# Fitting a Minibinder to the Phosphate-Binding Site of Acylphosphatase

Bacterial acylphosphatase poses a problem in polar recognition. At this site, a glycine-rich loop exposes its backbone beside arginines and glutamines, with a small hydrophobic patch nearby. A binder covering those polar groups has to replace the hydrogen bonds they would otherwise make with water.

Target sequence: MNQTNIIGVKVLILGKVQGVGYRQWTVRKARELGLKGWVRNLSNGHVEATFEGEKNIIEQMIKSCHTGPSNARVTEVIVKTKTPDFLEGFEIKFDG

Starting binder, 87 residues: MSDEEKIRRLRRIIRRIYRRFGPYFSKEQREMLIDAINNPGKTVDELLDIAAQHLEFLIRYFRKRGDKRKMRAAKELLEEVKEIMRN

All structures here were computed, and every outcome reflects a prediction about the interface rather than a measured affinity. Target residues are labelled as such, and all others belong to the binder.

Initially, binder helix 3 placed Asp49 against the target loop, Asp45 beside target Arg28 and Glu56 beside target Arg23, while helix 4 covered target Ile92 and Phe94. Each trial edited the best design so far, called the baseline.

## Trial 1

Carrying Gln53Glu and Arg63Trp, the binder was predicted to bind less well than the baseline. Gln53 had hydrogen-bonded to target Gln18, whereas Glu53 bonded to the backbone of target Gly19. Arg63 had grazed target Gly96, and tryptophan found no lasting partner. Another carboxylate near Asp49 may have been unfavorable, but either edit could have been responsible.

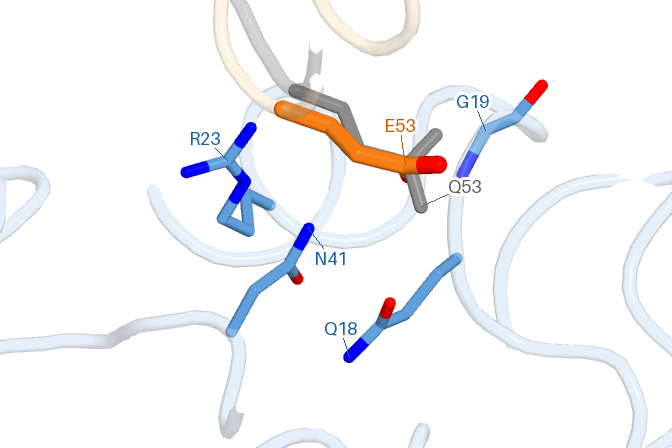
Gln53Glu near target Gln18, Gly19 and Arg23, with the old side chain gray, the new one orange and target residues blue. These views use one predicted model apiece and draw its polar contacts as dashes; the description keeps to bonds found in a majority of the models.

## Trial 2

Introducing Val44Ile and Met85Arg sharply lowered predicted binding, and the variant could not be placed reliably on the target. Val44 had made no stable contact, but Met85 in helix 4 had rested against target Ile92 and Phe94. Arginine's positive charge may have suited that hydrophobic patch poorly.

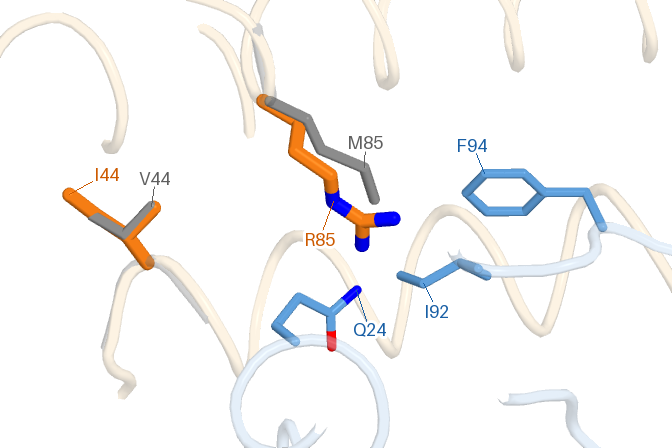
Met85Arg and Val44Ile, with target Gln24, Ile92 and Phe94.

## Trial 3

When Glu46Ile and Gln53Trp were applied to helix 3, modelled binding weakened. Trp53 kept a hydrogen bond to target Gln18 and added packing against it. Ile46 still touched target Asn71, but lost glutamate's hydrogen bond there and its contact with target Val20. Those losses plausibly outweighed anything the larger ring offered.

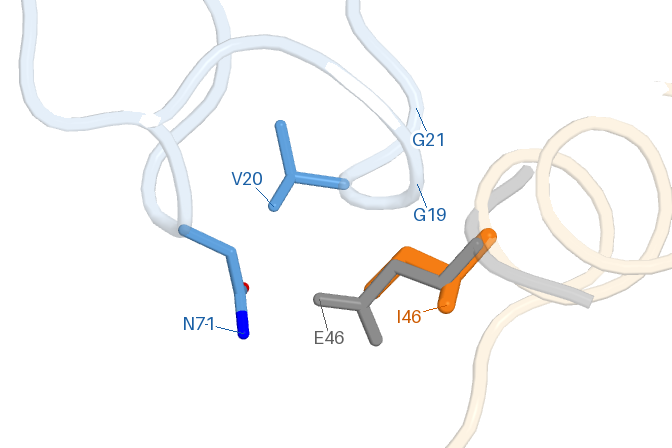
Glu46Ile beside target Val20 and Asn71.

## Trial 4

Comparing Asp35Ala and Lys70Leu with the baseline, the predicted advantage went to the variant, which became the new baseline. Neither position, in helices 2 and 4 respectively, contacted the target steadily before or after. Elsewhere, Glu46 stopped packing against target Asn71 but kept its hydrogen bond. The contacts did not explain the gain.

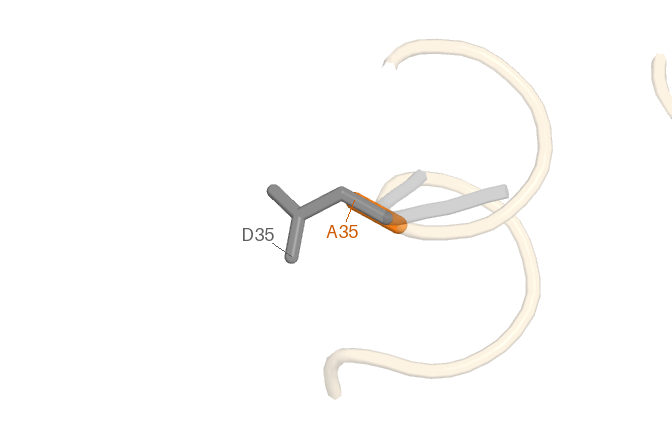
Asp35Ala, with no target residue close enough to draw.

## Trial 5

The Asp45Tyr and Lys82Arg variant's predicted grip was far looser than before, with no dependable bound arrangement. Asp45 had leaned on target Gln24 and formed a salt bridge with target Arg28, a charge pairing that neutral tyrosine cannot supply. Lys82Arg preserved the charge of a residue that had touched target Phe94, making the tyrosine the likelier cause.

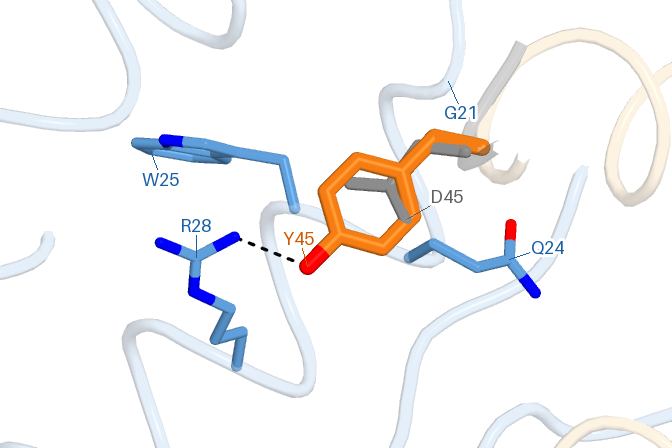
Asp45Tyr among target Gln24, Trp25 and Arg28.

## Trial 6

If Glu46Met and Glu56Asp were made, the prediction indicated, binding would be severely compromised. No convincing complex emerged. Methionine could not reproduce Glu46's hydrogen bond to target Asn71. Aspartate kept Glu56's charge but, being one carbon shorter, may have fallen short of its partners: target Arg23, Phe94 and Asp95.

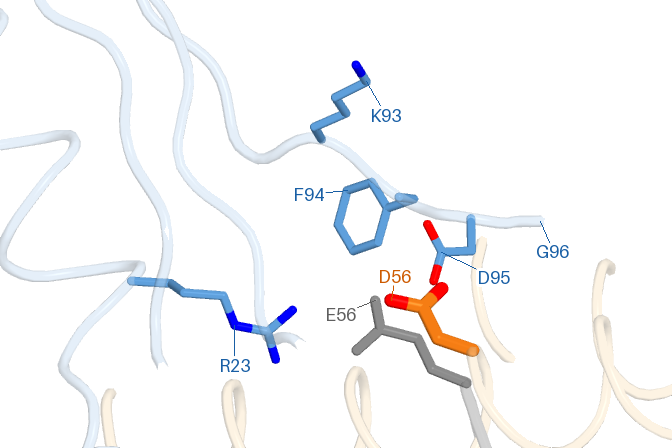
Glu56Asp near target Arg23, Phe94 and Asp95.

## Trial 7

Carrying Glu46Ile and Gln53Lys, the binder was greatly impaired in predicted binding, and its placement became uncertain. Isoleucine again removed the group that bonded to target Asn71. Lysine replaced the neutral partner of target Gln18 with a positive charge, probably unwelcome beside a loop suited to anions.

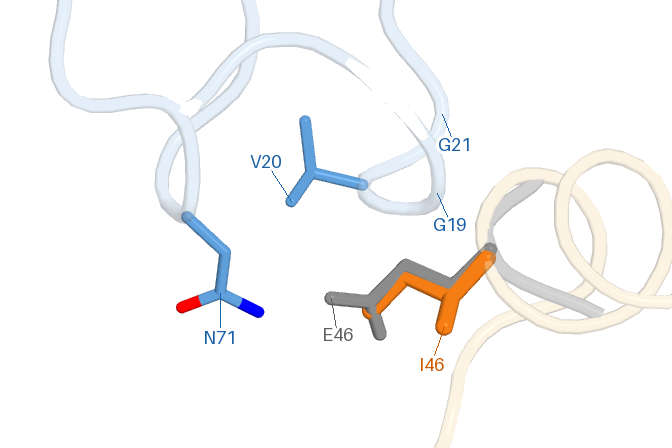
Glu46Ile, with target Gly19, Val20, Gly21 and Asn71.

## Trial 8

Introducing Ala52Glu, Lys75Arg and Met85Glu raised predicted binding, and all three were carried forward. Ala52 had only brushed target Arg23 and Phe94, whereas Glu52 hydrogen-bonded to target Gln24. Arg75 turned a glancing contact with target Gly96 into a backbone hydrogen bond. Glu85 gave up methionine's packing against target Ile92 and Phe94.

Nearby, Ile59 and Arg60 settled against target Phe94, while Glu56 lost its hydrogen bond to target Asp95 and Arg60 lost its salt bridge and packing there. The exchange appeared favorable overall, though no single edit could be credited.

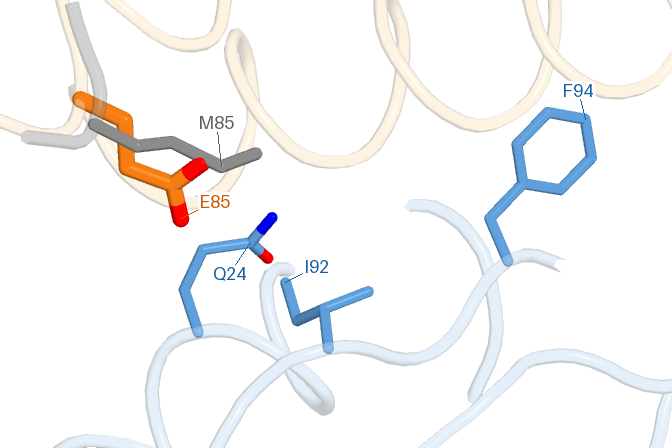
Met85Glu near target Gln24, Ile92 and Phe94.

## Trial 9

When Leu48Arg and Glu52Gln were applied, computed binding weakened drastically, leaving no trustworthy pose. Both original residues had engaged target Gln24, Leu48 by packing and Glu52 by a hydrogen bond. Glutamine can still form such bonds, but together the edits made helix 3 more positive, possibly repelling the target's arginines.

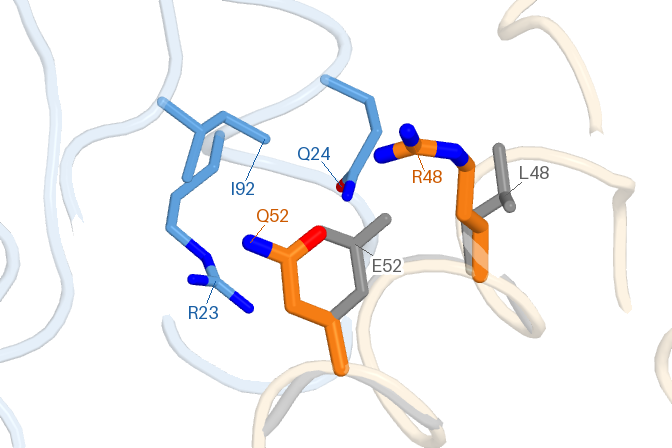
Glu52Gln and Leu48Arg, with target Arg23, Gln24 and Ile92.

## Trial 10

Setting Glu52Ala and Met71Glu against the baseline gave the baseline a large predicted advantage. Ala52 touched target Phe94 but lost the hydrogen bond to target Gln24. Ile59 and Arg60 left target Phe94, although Lys82 returned to it and Glu56 regained its bond to target Asp95. Position 71 had no steady contact either way, which suggested that Glu52 mattered, without excluding an indirect effect of Met71Glu.

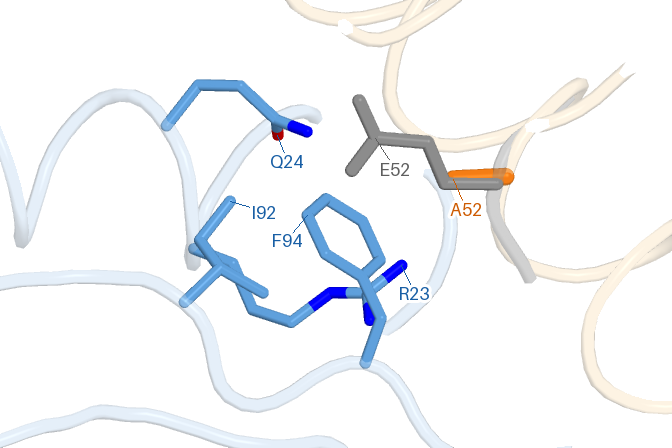
Glu52Ala among target Arg23, Gln24 and Phe94.

## Trial 11

The Leu48Met and Glu85Lys variant's modelled grip was much looser, and its position on the target was unresolved. Methionine may have fitted against target Gln24 less well than branched leucine. Glu85 had only skimmed target Gln24 and Ile92, but reversing its charge could still have hurt, because electrostatic forces reach beyond direct contact.

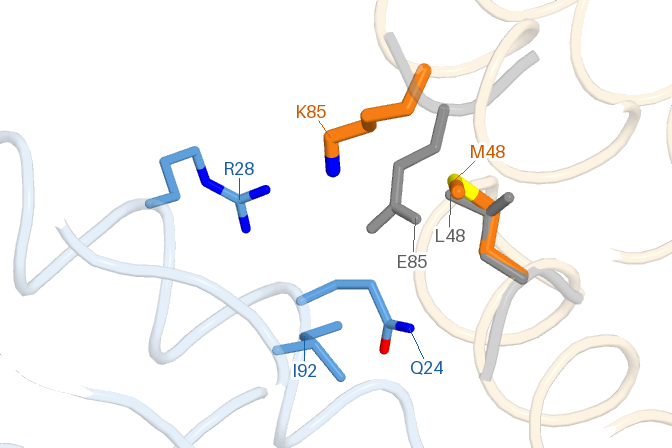
Leu48Met and Glu85Lys near target Gln24, Arg28 and Ile92.

## Trial 12

With Asp45Gln and Arg63Asn, binding was expected to be badly compromised, and no reliable complex was found. Glutamine, like tyrosine earlier, removed the charge that paired with target Arg28. In this baseline, Arg63 had bonded to the backbone of target Asp95 and touched target Gly96, a reach that asparagine probably lacked.

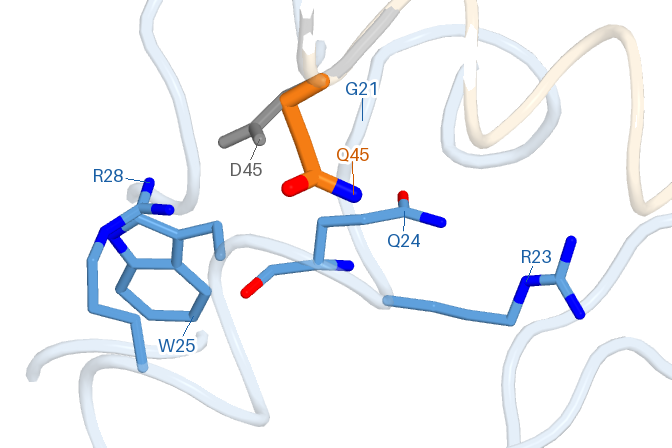
Asp45Gln, with target Gln24, Trp25 and Arg28.

## Trial 13

Carrying Glu46Gln and Glu56Lys, the binder was heavily impaired in computed binding and lacked a credible pose. Glutamine might have preserved Glu46's hydrogen bond to target Asn71. The more suspect edit was lysine, which put a like charge where Glu56 had formed a salt bridge with target Arg23.

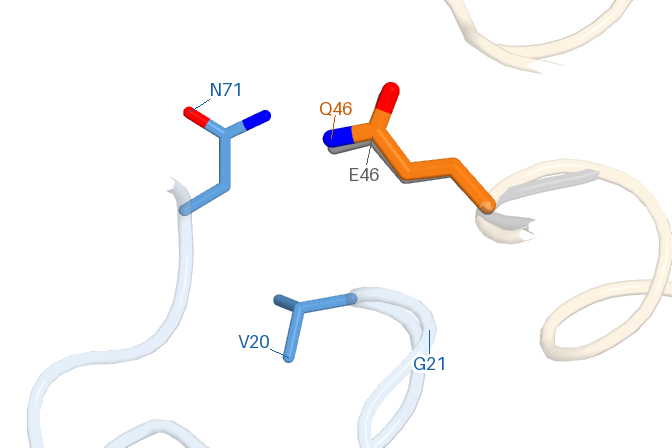
Glu46Gln, with target Val20, Gly21 and Asn71.

## Trial 14

Introducing Asp49Glu and Lys82Leu lowered predicted binding steeply, leaving the bound structure in doubt. Lys82 had scarcely reached target Ile92. Asp49, however, had hydrogen-bonded to the backbone of target Gly19, Val20, Gly21 and Tyr22 and paired with target Arg23, much as a phosphate might. Glutamate's extra carbon probably displaced the carboxylate from that cradle.

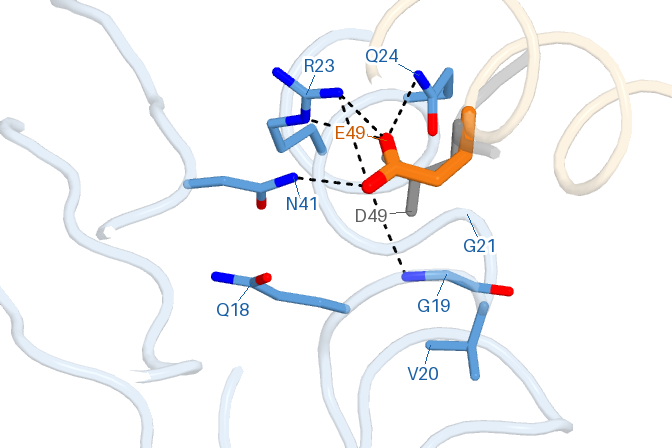
Asp49Glu beside target Gly19, Val20, Gly21 and Arg23.

## Trial 15

When Glu52Tyr and Glu85Asn were applied, predicted binding weakened greatly. Tyr52 lay against target Gln24, Ile92 and Phe94 but lacked glutamate's hydrogen bond, and Asn85 made no lasting contact. Ile59 and Arg60 again left target Phe94, while Glu56 and Arg60 recovered their bonds to target Asp95. Aromatic packing apparently could not make up for removing both acids.

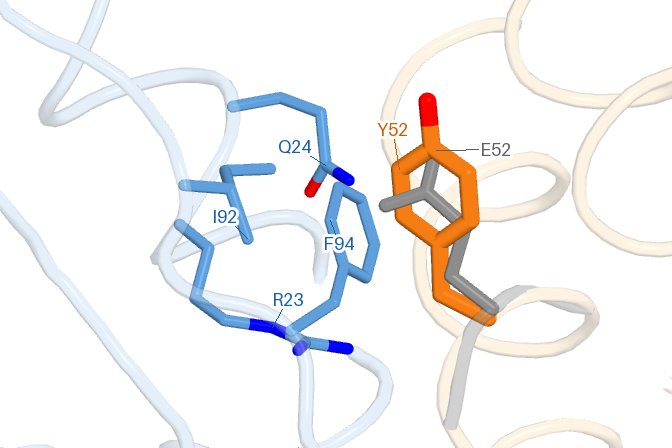
Glu52Tyr among target Gln24, Ile92 and Phe94.

## Trial 16

Weighing Ile34Leu and Arg69Val against the baseline, the computed advantage lay with the variant, so both edits were kept. Neither position 34 in helix 2 nor position 69 in helix 4 engaged the target steadily, before or after. An effect on the binder's own packing or charge was possible, but the contacts offered no explanation.

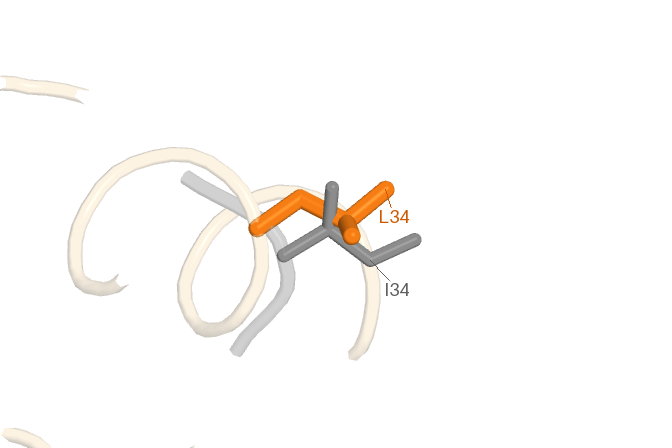
Ile34Leu, with no target residue near enough to show.

## Trial 17

The Asp45Ser and Asp49Glu variant's expected grip was far looser than before, with no well-defined placement. Serine removed the charge facing target Arg28, and glutamate again lengthened the side chain held by the target loop. The result fitted a need for both aspartates, although neither was ever edited alone.

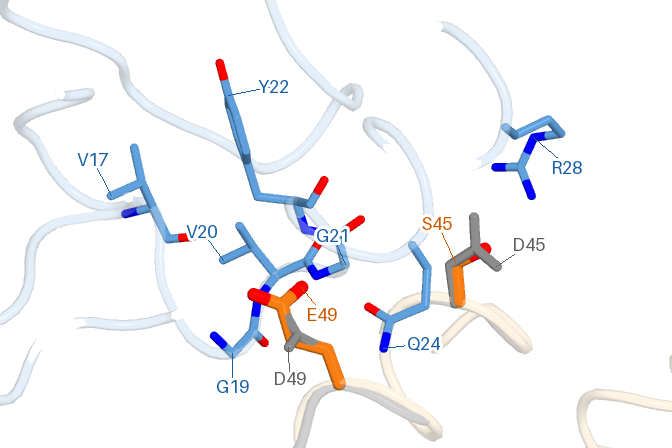
Asp49Glu and Asp45Ser, with target Gly19, Val20, Gly21, Tyr22 and Arg28.

## Trial 18

If Arg63Leu and Arg75Phe were made, binding would be greatly compromised, according to the prediction. Arg63 had bonded to the backbone of target Asp95, while Arg75 by now only grazed target Gly96. Neither replacement held a contact, and Arg60 slipped off target Phe94. This end of the target chain seemed to prefer long, positive hydrogen-bond donors.

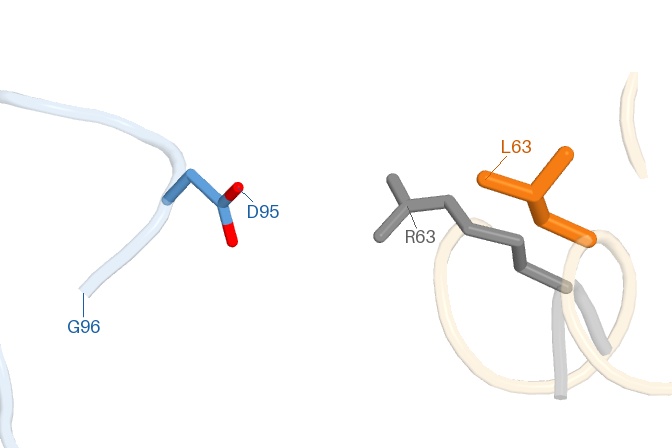
Arg63Leu near target Asp95 and Gly96.

## The resulting design

The best design came from trial 16 and was predicted to bind far better than the start. It carried Ile34Leu, Asp35Ala, Ala52Glu, Arg69Val, Lys70Leu, Lys75Arg and Met85Glu.

Final sequence: MSDEEKIRRLRRIIRRIYRRFGPYFSKEQREMLLAAINNPGKTVDELLDIAEQHLEFLIRYFRKRGDKVLMRAARELLEEVKEIERN

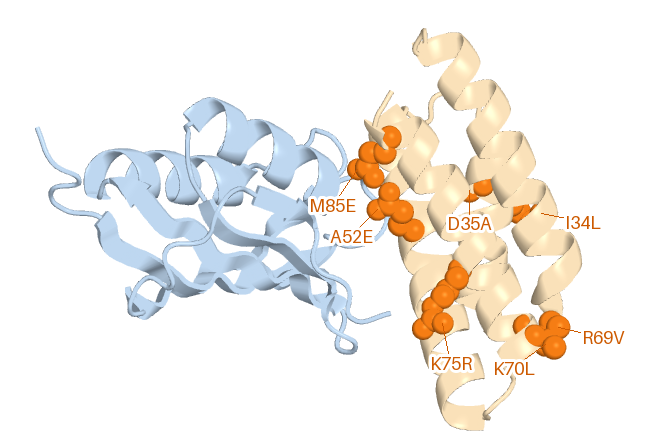
The final complex, with the target pale blue, the binder pale orange and side chains that differ from the start as orange spheres.

## What this target wants

The predictions favored an acidic face on helix 3, with side chains of the appropriate length: short Asp49 in the target loop, Asp45 at target Arg28 and longer Glu56 at target Arg23. Around them, Glu46, Glu52 and Gln53 supplied hydrogen bonds to target Asn71, Gln24 and Gln18, respectively.

Aliphatic packing completed the surface, with Leu48 on target Gln24, Ile50 on target Gly19, and Ile59, Arg60 and Leu78 on target Phe94. Position 63 appeared best served by arginine, which could reach the backbone of target Asp95.

Because edits came in groups, these preferences remain inferences. The predictions argued against neutralizing or resizing the central acids, adding positive charge around them or at position 85, and trading hydrogen-bonding side chains for hydrophobic bulk. They also favored some edits outside the interface, which left that polar network in place.